Engineer: The target is RNA polymerase sigma 70 from Gammaproteobacteria, possibly a single domain of it: MKDELTELVPSLRKFAYSLTGNMHDADDLLQNTLERLLSKPLPEQVTLMAWAFRVCRNCWIDEYRAKKVRANACDVLSHEAQSVHQLNMDEAVTQAITLKQVSSAMDELPYEQRETLSLVAVQGMSYADASEVLQVPAGTIMSRLARARVKISNLLNGPKEVLS

The starting minibinder is: WPDEDASPEDRENEVFLRAIWYVRYLFANGSDAIRRAAQALLNEFLANPDGQEEILARIERLVQ

A model of the two together, with the target as the first chain:
Amino acid sequence: MKDELTELVPSLRKFAYSLTGNMHDADDLLQNTLERLLSKPLPEQVTLMAWAFRVCRNCWIDEYRAKKVRANACDVLSHEAQSVHQLNMDEAVTQAITLKQVSSAMDELPYEQRETLSLVAVQGMSYADASEVLQVPAGTIMSRLARARVKISNLLNGPKEVLS
Amino acid sequence: WPDEDASPEDRENEVFLRAIWYVRYLFANGSDAIRRAAQALLNEFLANPDGQEEILARIERLVQ
């Protein structure tokens, strides 16, 4: 039903943003998601919510893989010409976590961990609902969240001496 | 909130991940004042493991 789908749009946009990392790509993903949802009937024994989030996730995976293929096919025309830092030996910035560090940590998550984080931690889905969306057992949901926390915590705190 | 089946450790993971996600959102989309407040809250969040749920609530209020 289109009315039920309209009610999901804010949640789907938030999910799309959590997957893509920026609003422009999120709006594109959301548009593609809505187009697919309106072109196909709802499968049996799946709630509209679970189906909508699954379609959105699948659209994102397709674009993620296409982006990876383009990056591999294009030569890295890397240029270090813009690497102008004003380096000061004592920048107190080393104690403050920046947008770049947080964004990099989130972007380094394997996609399975990022999508699981987005459904549970951001959308507030139960483990059962997230399990239905991603088609994995609830235990997998829990282990992915634990691994995501460890990875982000390590990236944000930097390597520390391992306690003996 | 997430359902009651979460263990205390699972709850801690959810709190941590949600806080980091919202801080990233605030850093990317907030005014200078909002970004400074988010930075202060993030620093407090990481320094105070026992108070993370309360600090998350403060981060979430900046989003709204």

Analyst: All structures and binding effects here are computed, not measured.

Engineer: Is predicted binding gained or reduced with binder mutations L17V and F27V?

Analyst: Reduced. Both sit in the binder's first helix. Val17 picks up target Ala121 but loses Leu145, while Val27 keeps target Leu99 and loses Thr98 and Val102. The shorter side chains probably fill these hydrophobic patches less well. The starting design remains our template, the best so far.

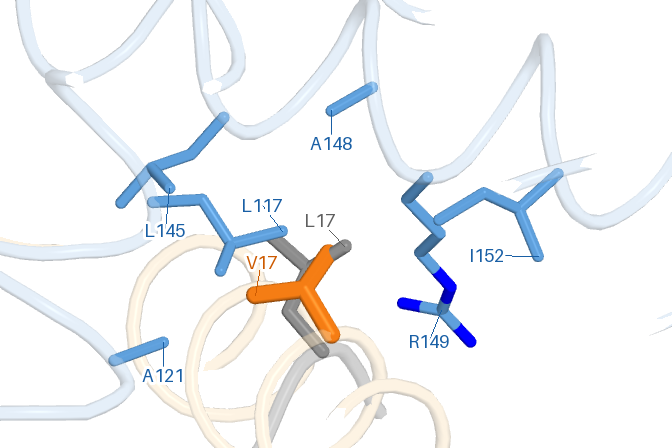
L17V beside target Leu117, Ala121 and Leu145, with the old side chain gray, the new one orange and target residues blue. Only one of the repeated predictions is pictured each time, with dashes for its possible hydrogen bonds; the text follows the consensus of the predictions, so the two can differ.

Engineer: What's your verdict on E12G with L17Q: a help, a hindrance or neither?

Analyst: A large predicted hindrance, with no reliable binding pose. Glycine removes Glu12's salt bridge to target Arg149 and may loosen the helix. Glutamine puts a polar group where Leu17 meets target Leu117 and Leu145. Either could be responsible.

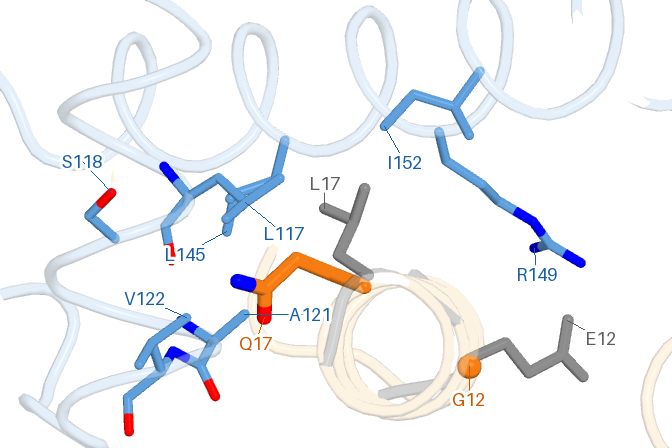
E12G and L17Q, laid onto the template's pose, near target Leu117, Leu145 and Arg149.

Engineer: Do N13E and W21F strengthen or weaken the complex?

Analyst: They weaken it greatly in the prediction, leaving its arrangement uncertain. In the template, Asn13 hydrogen-bonds to target Arg149, and Trp21 lies against target Lys14, Tyr17, Ser18, Met106 and Val122. Phenylalanine may be too small for that site, though the pairing prevents firm blame.

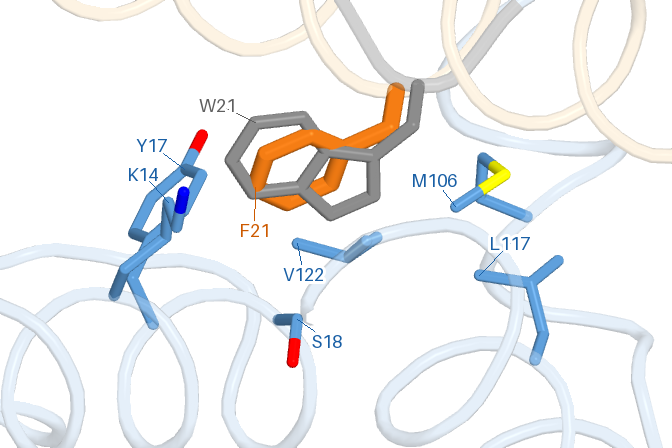
W21F among target Lys14, Tyr17, Ser18, Met106 and Val122.

Engineer: Is binding gained or reduced with Y25M and Q39W?

Analyst: Neither; the prediction is essentially unchanged. Met25 touches target Tyr17 as the tyrosine did. In the second helix, Trp39 trades a hydrogen bond to target Ile97's backbone for packing against Thr94, Gln95 and Thr98. Gains and losses may cancel, and the template stays.

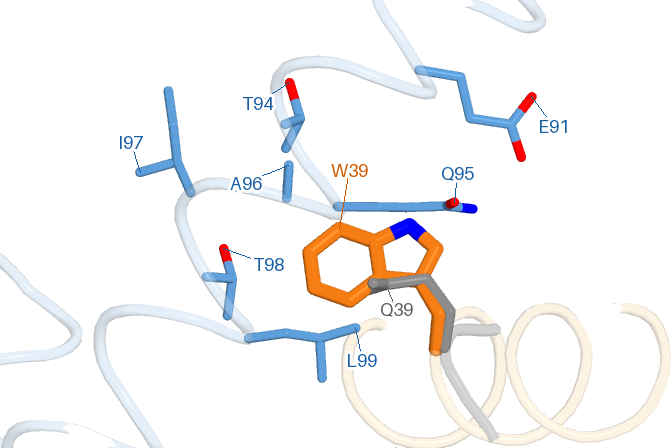
Q39W near target Thr94, Gln95, Ile97 and Thr98.

Engineer: Would you call A6L with N13D a help or a hindrance?

Analyst: A predicted hindrance. Asp13 replaces the hydrogen bond to target Arg149 with a salt bridge, but Leu6, in the opening loop, only grazes target Tyr127, where alanine packed. Binder Glu14, Phe16 and Arg24 also lose some packing, which may outweigh the new charge pair.

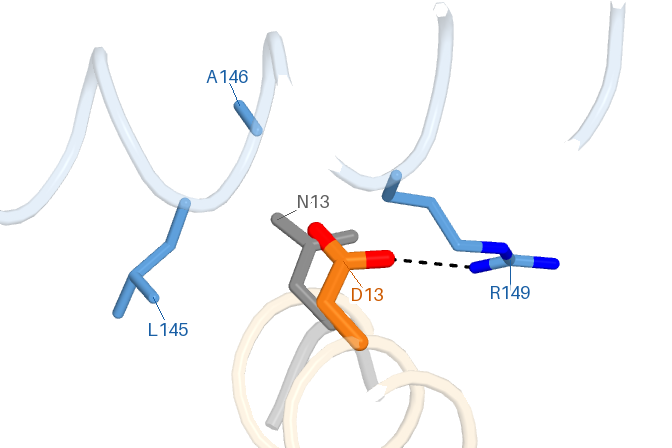
N13D beside target Leu145, Ala146 and Arg149.

Engineer: Does F16S strengthen or weaken the complex?

Analyst: It weakens the modelled complex sharply. Phe16, in the first helix, rests on target Arg149, Ile152 and Ser153, whereas serine makes no lasting contact. The binder shifts, and its Glu14 loses target Tyr127. This lone mutation suggests the ring anchors the helix.

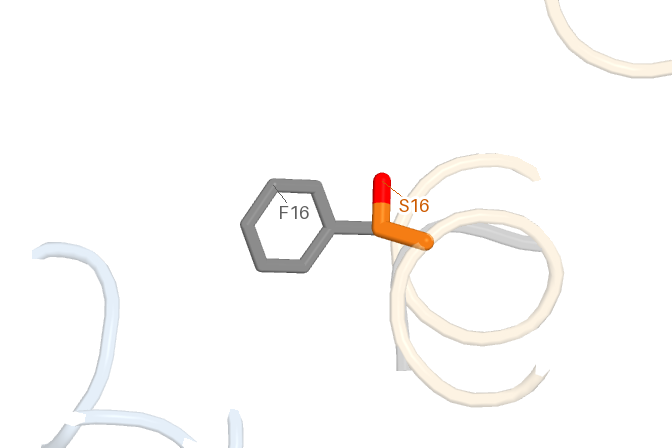
F16S, with the old binder laid onto the new pose and no target residue near enough to draw.

Engineer: Is binding gained or reduced with Y22F?

Analyst: Neither, by the prediction. Removing the hydroxyl costs a hydrogen bond to target Lys14, and the ring now hardly reaches that residue. The bond seems dispensable, but we keep Tyr22.

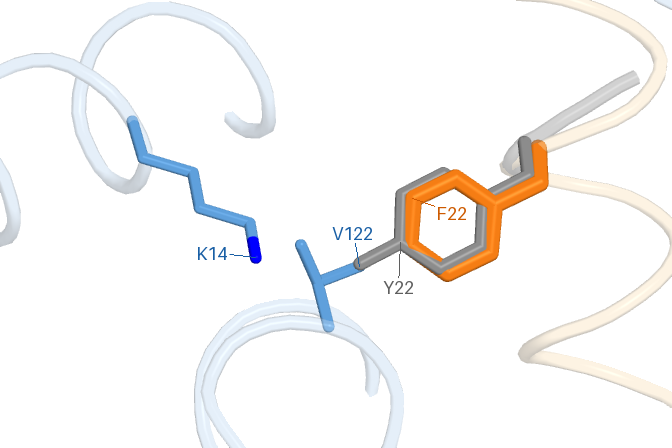
Y22F near target Lys14 and Val122.

Engineer: What's your verdict on I20M?

Analyst: A predicted help. Ile20, midway along the first helix, touches target Ile152, while Met20 reaches target Val102 and Met106. Binder Val23 also settles onto target Leu99 and Val102, and Arg24 hydrogen-bonds to target Tyr17, although some packing elsewhere is lost. A flexible, unbranched chain probably suits this hydrophobic surface better. The template now carries Met20.

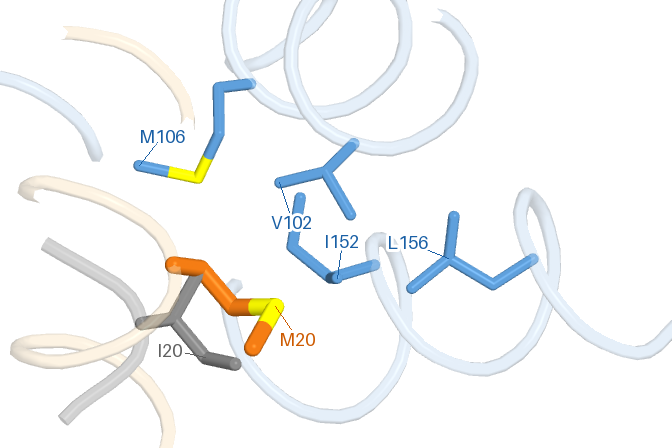
I20M among target Val102, Met106, Ile152 and Leu156.

Engineer: Does F27Y strengthen or weaken that new complex?

Analyst: It does neither in the prediction. Both rings lie against target Leu99, Lys100 and Ser103, and the hydroxyl adds no hydrogen bond. Phe27 stays.

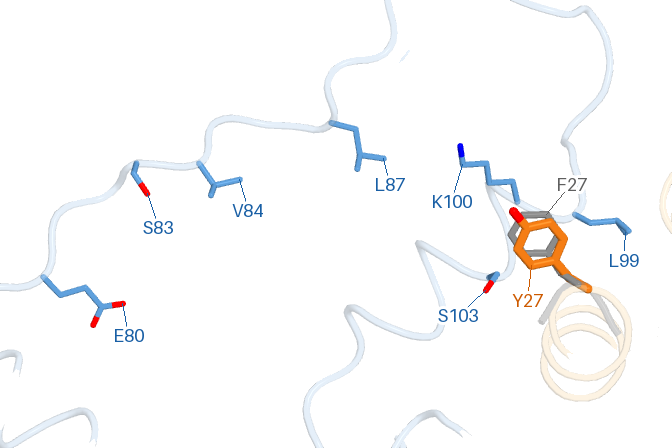
F27Y beside target Leu99, Lys100 and Ser103.

Engineer: Is binding gained or reduced when R35K joins F27Y?

Analyst: Neither; predicted binding holds level. Tyr27 keeps the same neighbors, and Lys35 in the second helix leans on target Leu99 as arginine does. Either long, positive side chain appears to serve.

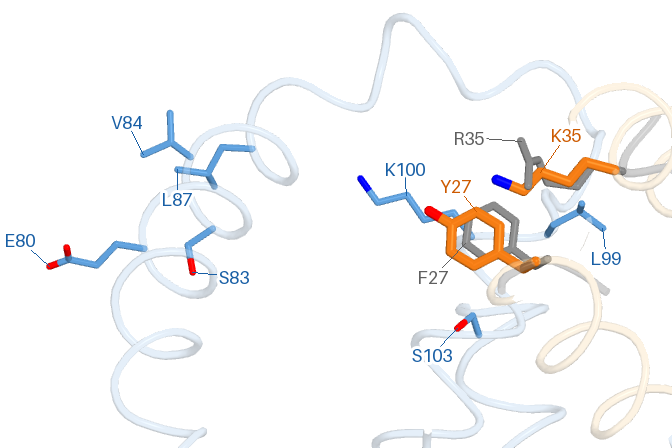
F27Y and R35K around target Leu99, Lys100 and Ser103.

Engineer: Is D10E with F27Y a help, a hindrance or neither?

Analyst: Neither, really, as modelled. Early in the first helix, the longer Glu10 packs against target Tyr127, which Asp10 only brushes. Tyr27's contacts match phenylalanine's. The extra touch brings no clear benefit, so the template stands.

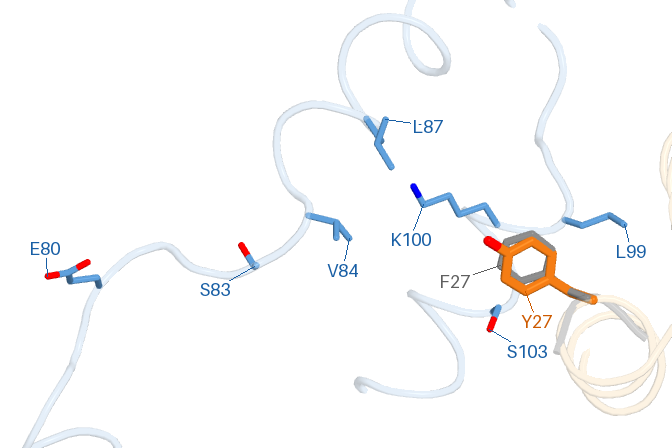
F27Y next to target Leu99, Lys100 and Ser103.

Engineer: Do F16Y and V23K strengthen or weaken the complex?

Analyst: They weaken it severely in the prediction, and no dependable pose emerges. Tyrosine adds a hydroxyl where Phe16 meets target Arg149 and Ile152. Lysine brings charge to Val23's spot against target Leu99 and Val102. Burying either polar group could be costly.

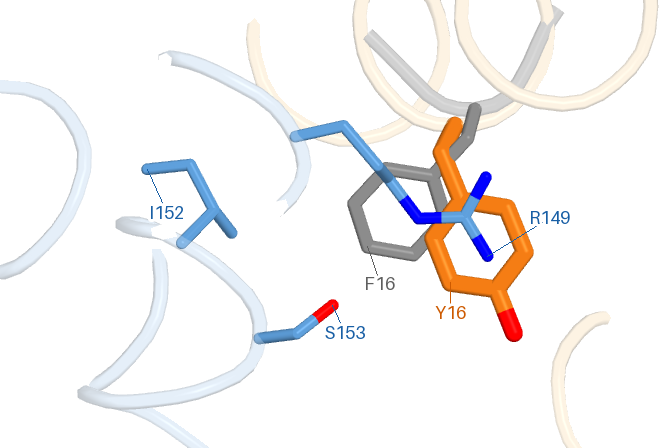
F16Y, laid onto the template's pose, near target Arg149, Ile152 and Ser153.

Engineer: Is binding gained or reduced with L17F and V23W?

Analyst: Greatly reduced, the prediction says. Phe17 keeps leucine's partners and adds target Ala121, Arg149 and Ile152, but Trp23 loses target Val102. Hydrogen bonds from binder Trp21 to target Ser18 and binder Arg24 to target Tyr17 disappear. The bulk may disturb the helix's seating, so touching more residues need not mean fitting better.

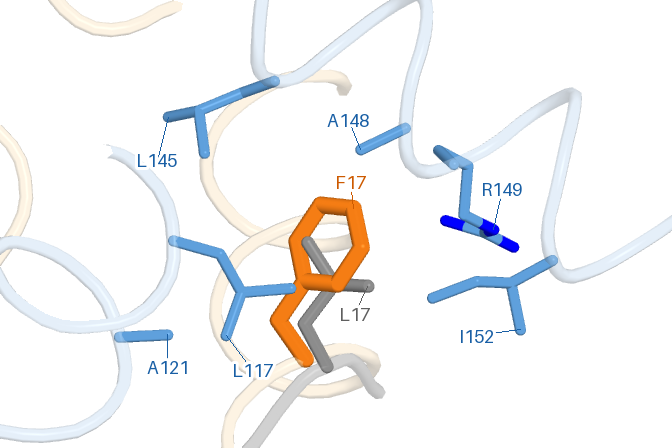
L17F among target Leu117, Ala121, Leu145, Arg149 and Ile152.

Engineer: What's your verdict on W1S with N13E?

Analyst: A predicted help. Position 1, at the binder's loose end, has no stable target contact before or after. Glu13 gives up asparagine's hydrogen bond but packs against target Leu145 and Arg149, and binder Leu17 regains Arg149. Glutamate's reach and negative charge plausibly suit this spot, though no salt bridge appears and its effect isn't isolated. This also points toward W21F as the trouble in round three. Both mutations join the template.

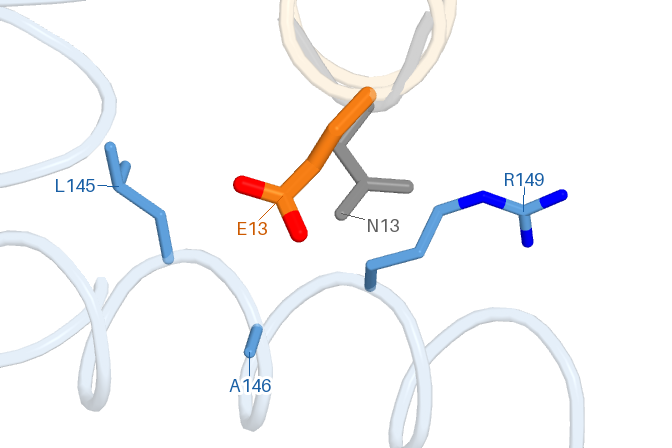
N13E beside target Leu145, Ala146 and Arg149.

Engineer: Do P2L and F27Y strengthen or weaken the complex?

Analyst: They do neither, as computed. In the opening loop, Leu2 just skims target Tyr127, where proline had no regular partner. Tyr27 again preserves the ring's contacts. Neither is kept.

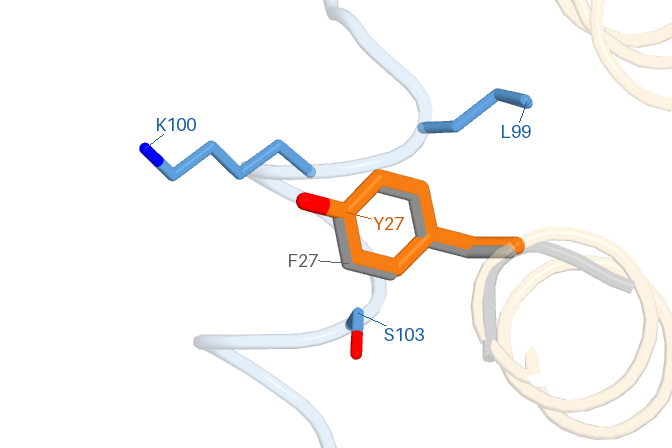
F27Y against target Leu99, Lys100 and Ser103.

Engineer: Is binding gained or reduced with A6L and F27Y?

Analyst: Neither; the prediction stays about level. Ala6 has no persistent contact in this template, while Leu6 reaches target Tyr127, and Tyr27 packs as before. Extra packing from this loop seems to matter little, so the template is unchanged.

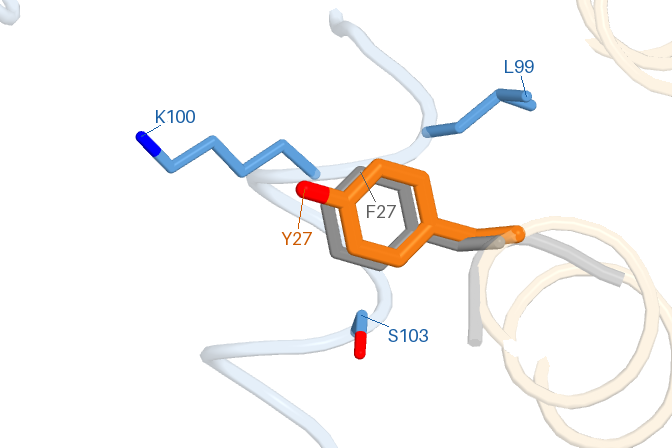
F27Y alongside target Leu99, Lys100 and Ser103.

Engineer: Is A28N a help, a hindrance or neither?

Analyst: Neither, in the prediction. Near the first helix's end, Ala28 scarcely meets target Tyr17, whereas Asn28 hydrogen-bonds to both Tyr17 and target Ser103. Those bonds may merely replace bonds to water. Ala28 stays.

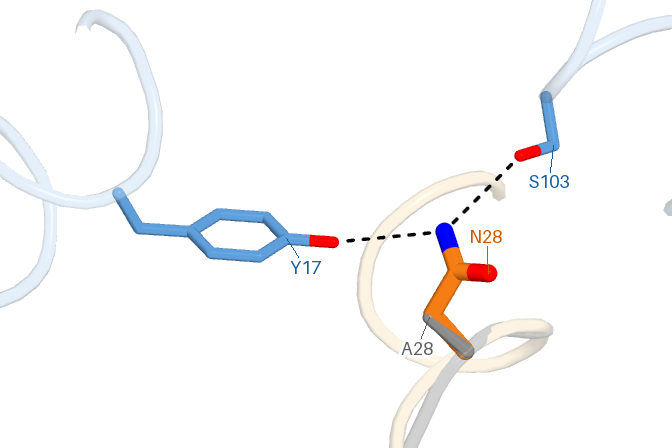
A28N near target Tyr17 and Ser103.

Engineer: Do V23I and F27Y strengthen or weaken the complex?

Analyst: They do neither, as modelled. Ile23 covers target Leu99 and Val102 just as valine does, and Tyr27 finds no new partner. Such conservative swaps appear to fit without adding anything, and neither is kept.

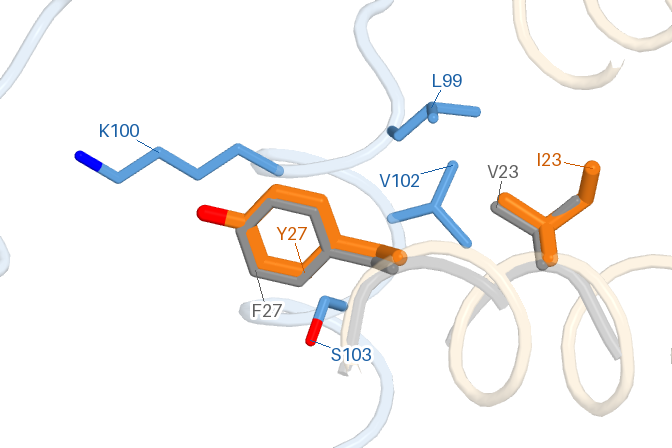
V23I and F27Y near target Leu99, Lys100, Val102 and Ser103.

Engineer: Which design comes out best overall?

Analyst: The template carrying W1S, N13E and I20M. It has a confidently modelled interface and is predicted to bind far better than the start: SPDEDASPEDREEEVFLRAMWYVRYLFANGSDAIRRAAQALLNEFLANPDGQEEILARIERLVQ

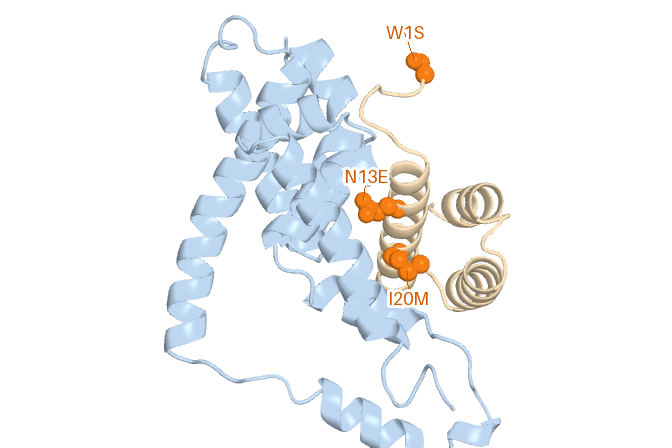
The final complex, with the target pale blue, the binder pale orange and side chains that differ from the start as orange spheres.

Engineer: What does this target want from a binder?

Analyst: The predictions favor a closely fitted hydrophobic face on the first helix. That means Phe16 against target Arg149 and Ile152, Leu17 against Leu117 and Leu145, flexible Met20 across Val102, Met106 and Ile152, and broad Trp21 between Tyr17, Met106 and Val122. Beside target Leu99, they favor valine or isoleucine at binder position 23 and phenylalanine or tyrosine at 27.

Around that face, they favor Glu13 near target Arg149. Binder Arg24 forms a salt bridge with target Asp107, and the second helix's Gln39 and Leu42 hold the target around Ile97 and Leu99, though none of these is tested alone.

They disfavor serine at position 16 and, on evidence from paired mutations, a smaller ring at 21, a smaller, larger or polar replacement for Leu17, and charge or great bulk at 23. Extra contacts at the edges bring little predicted gain.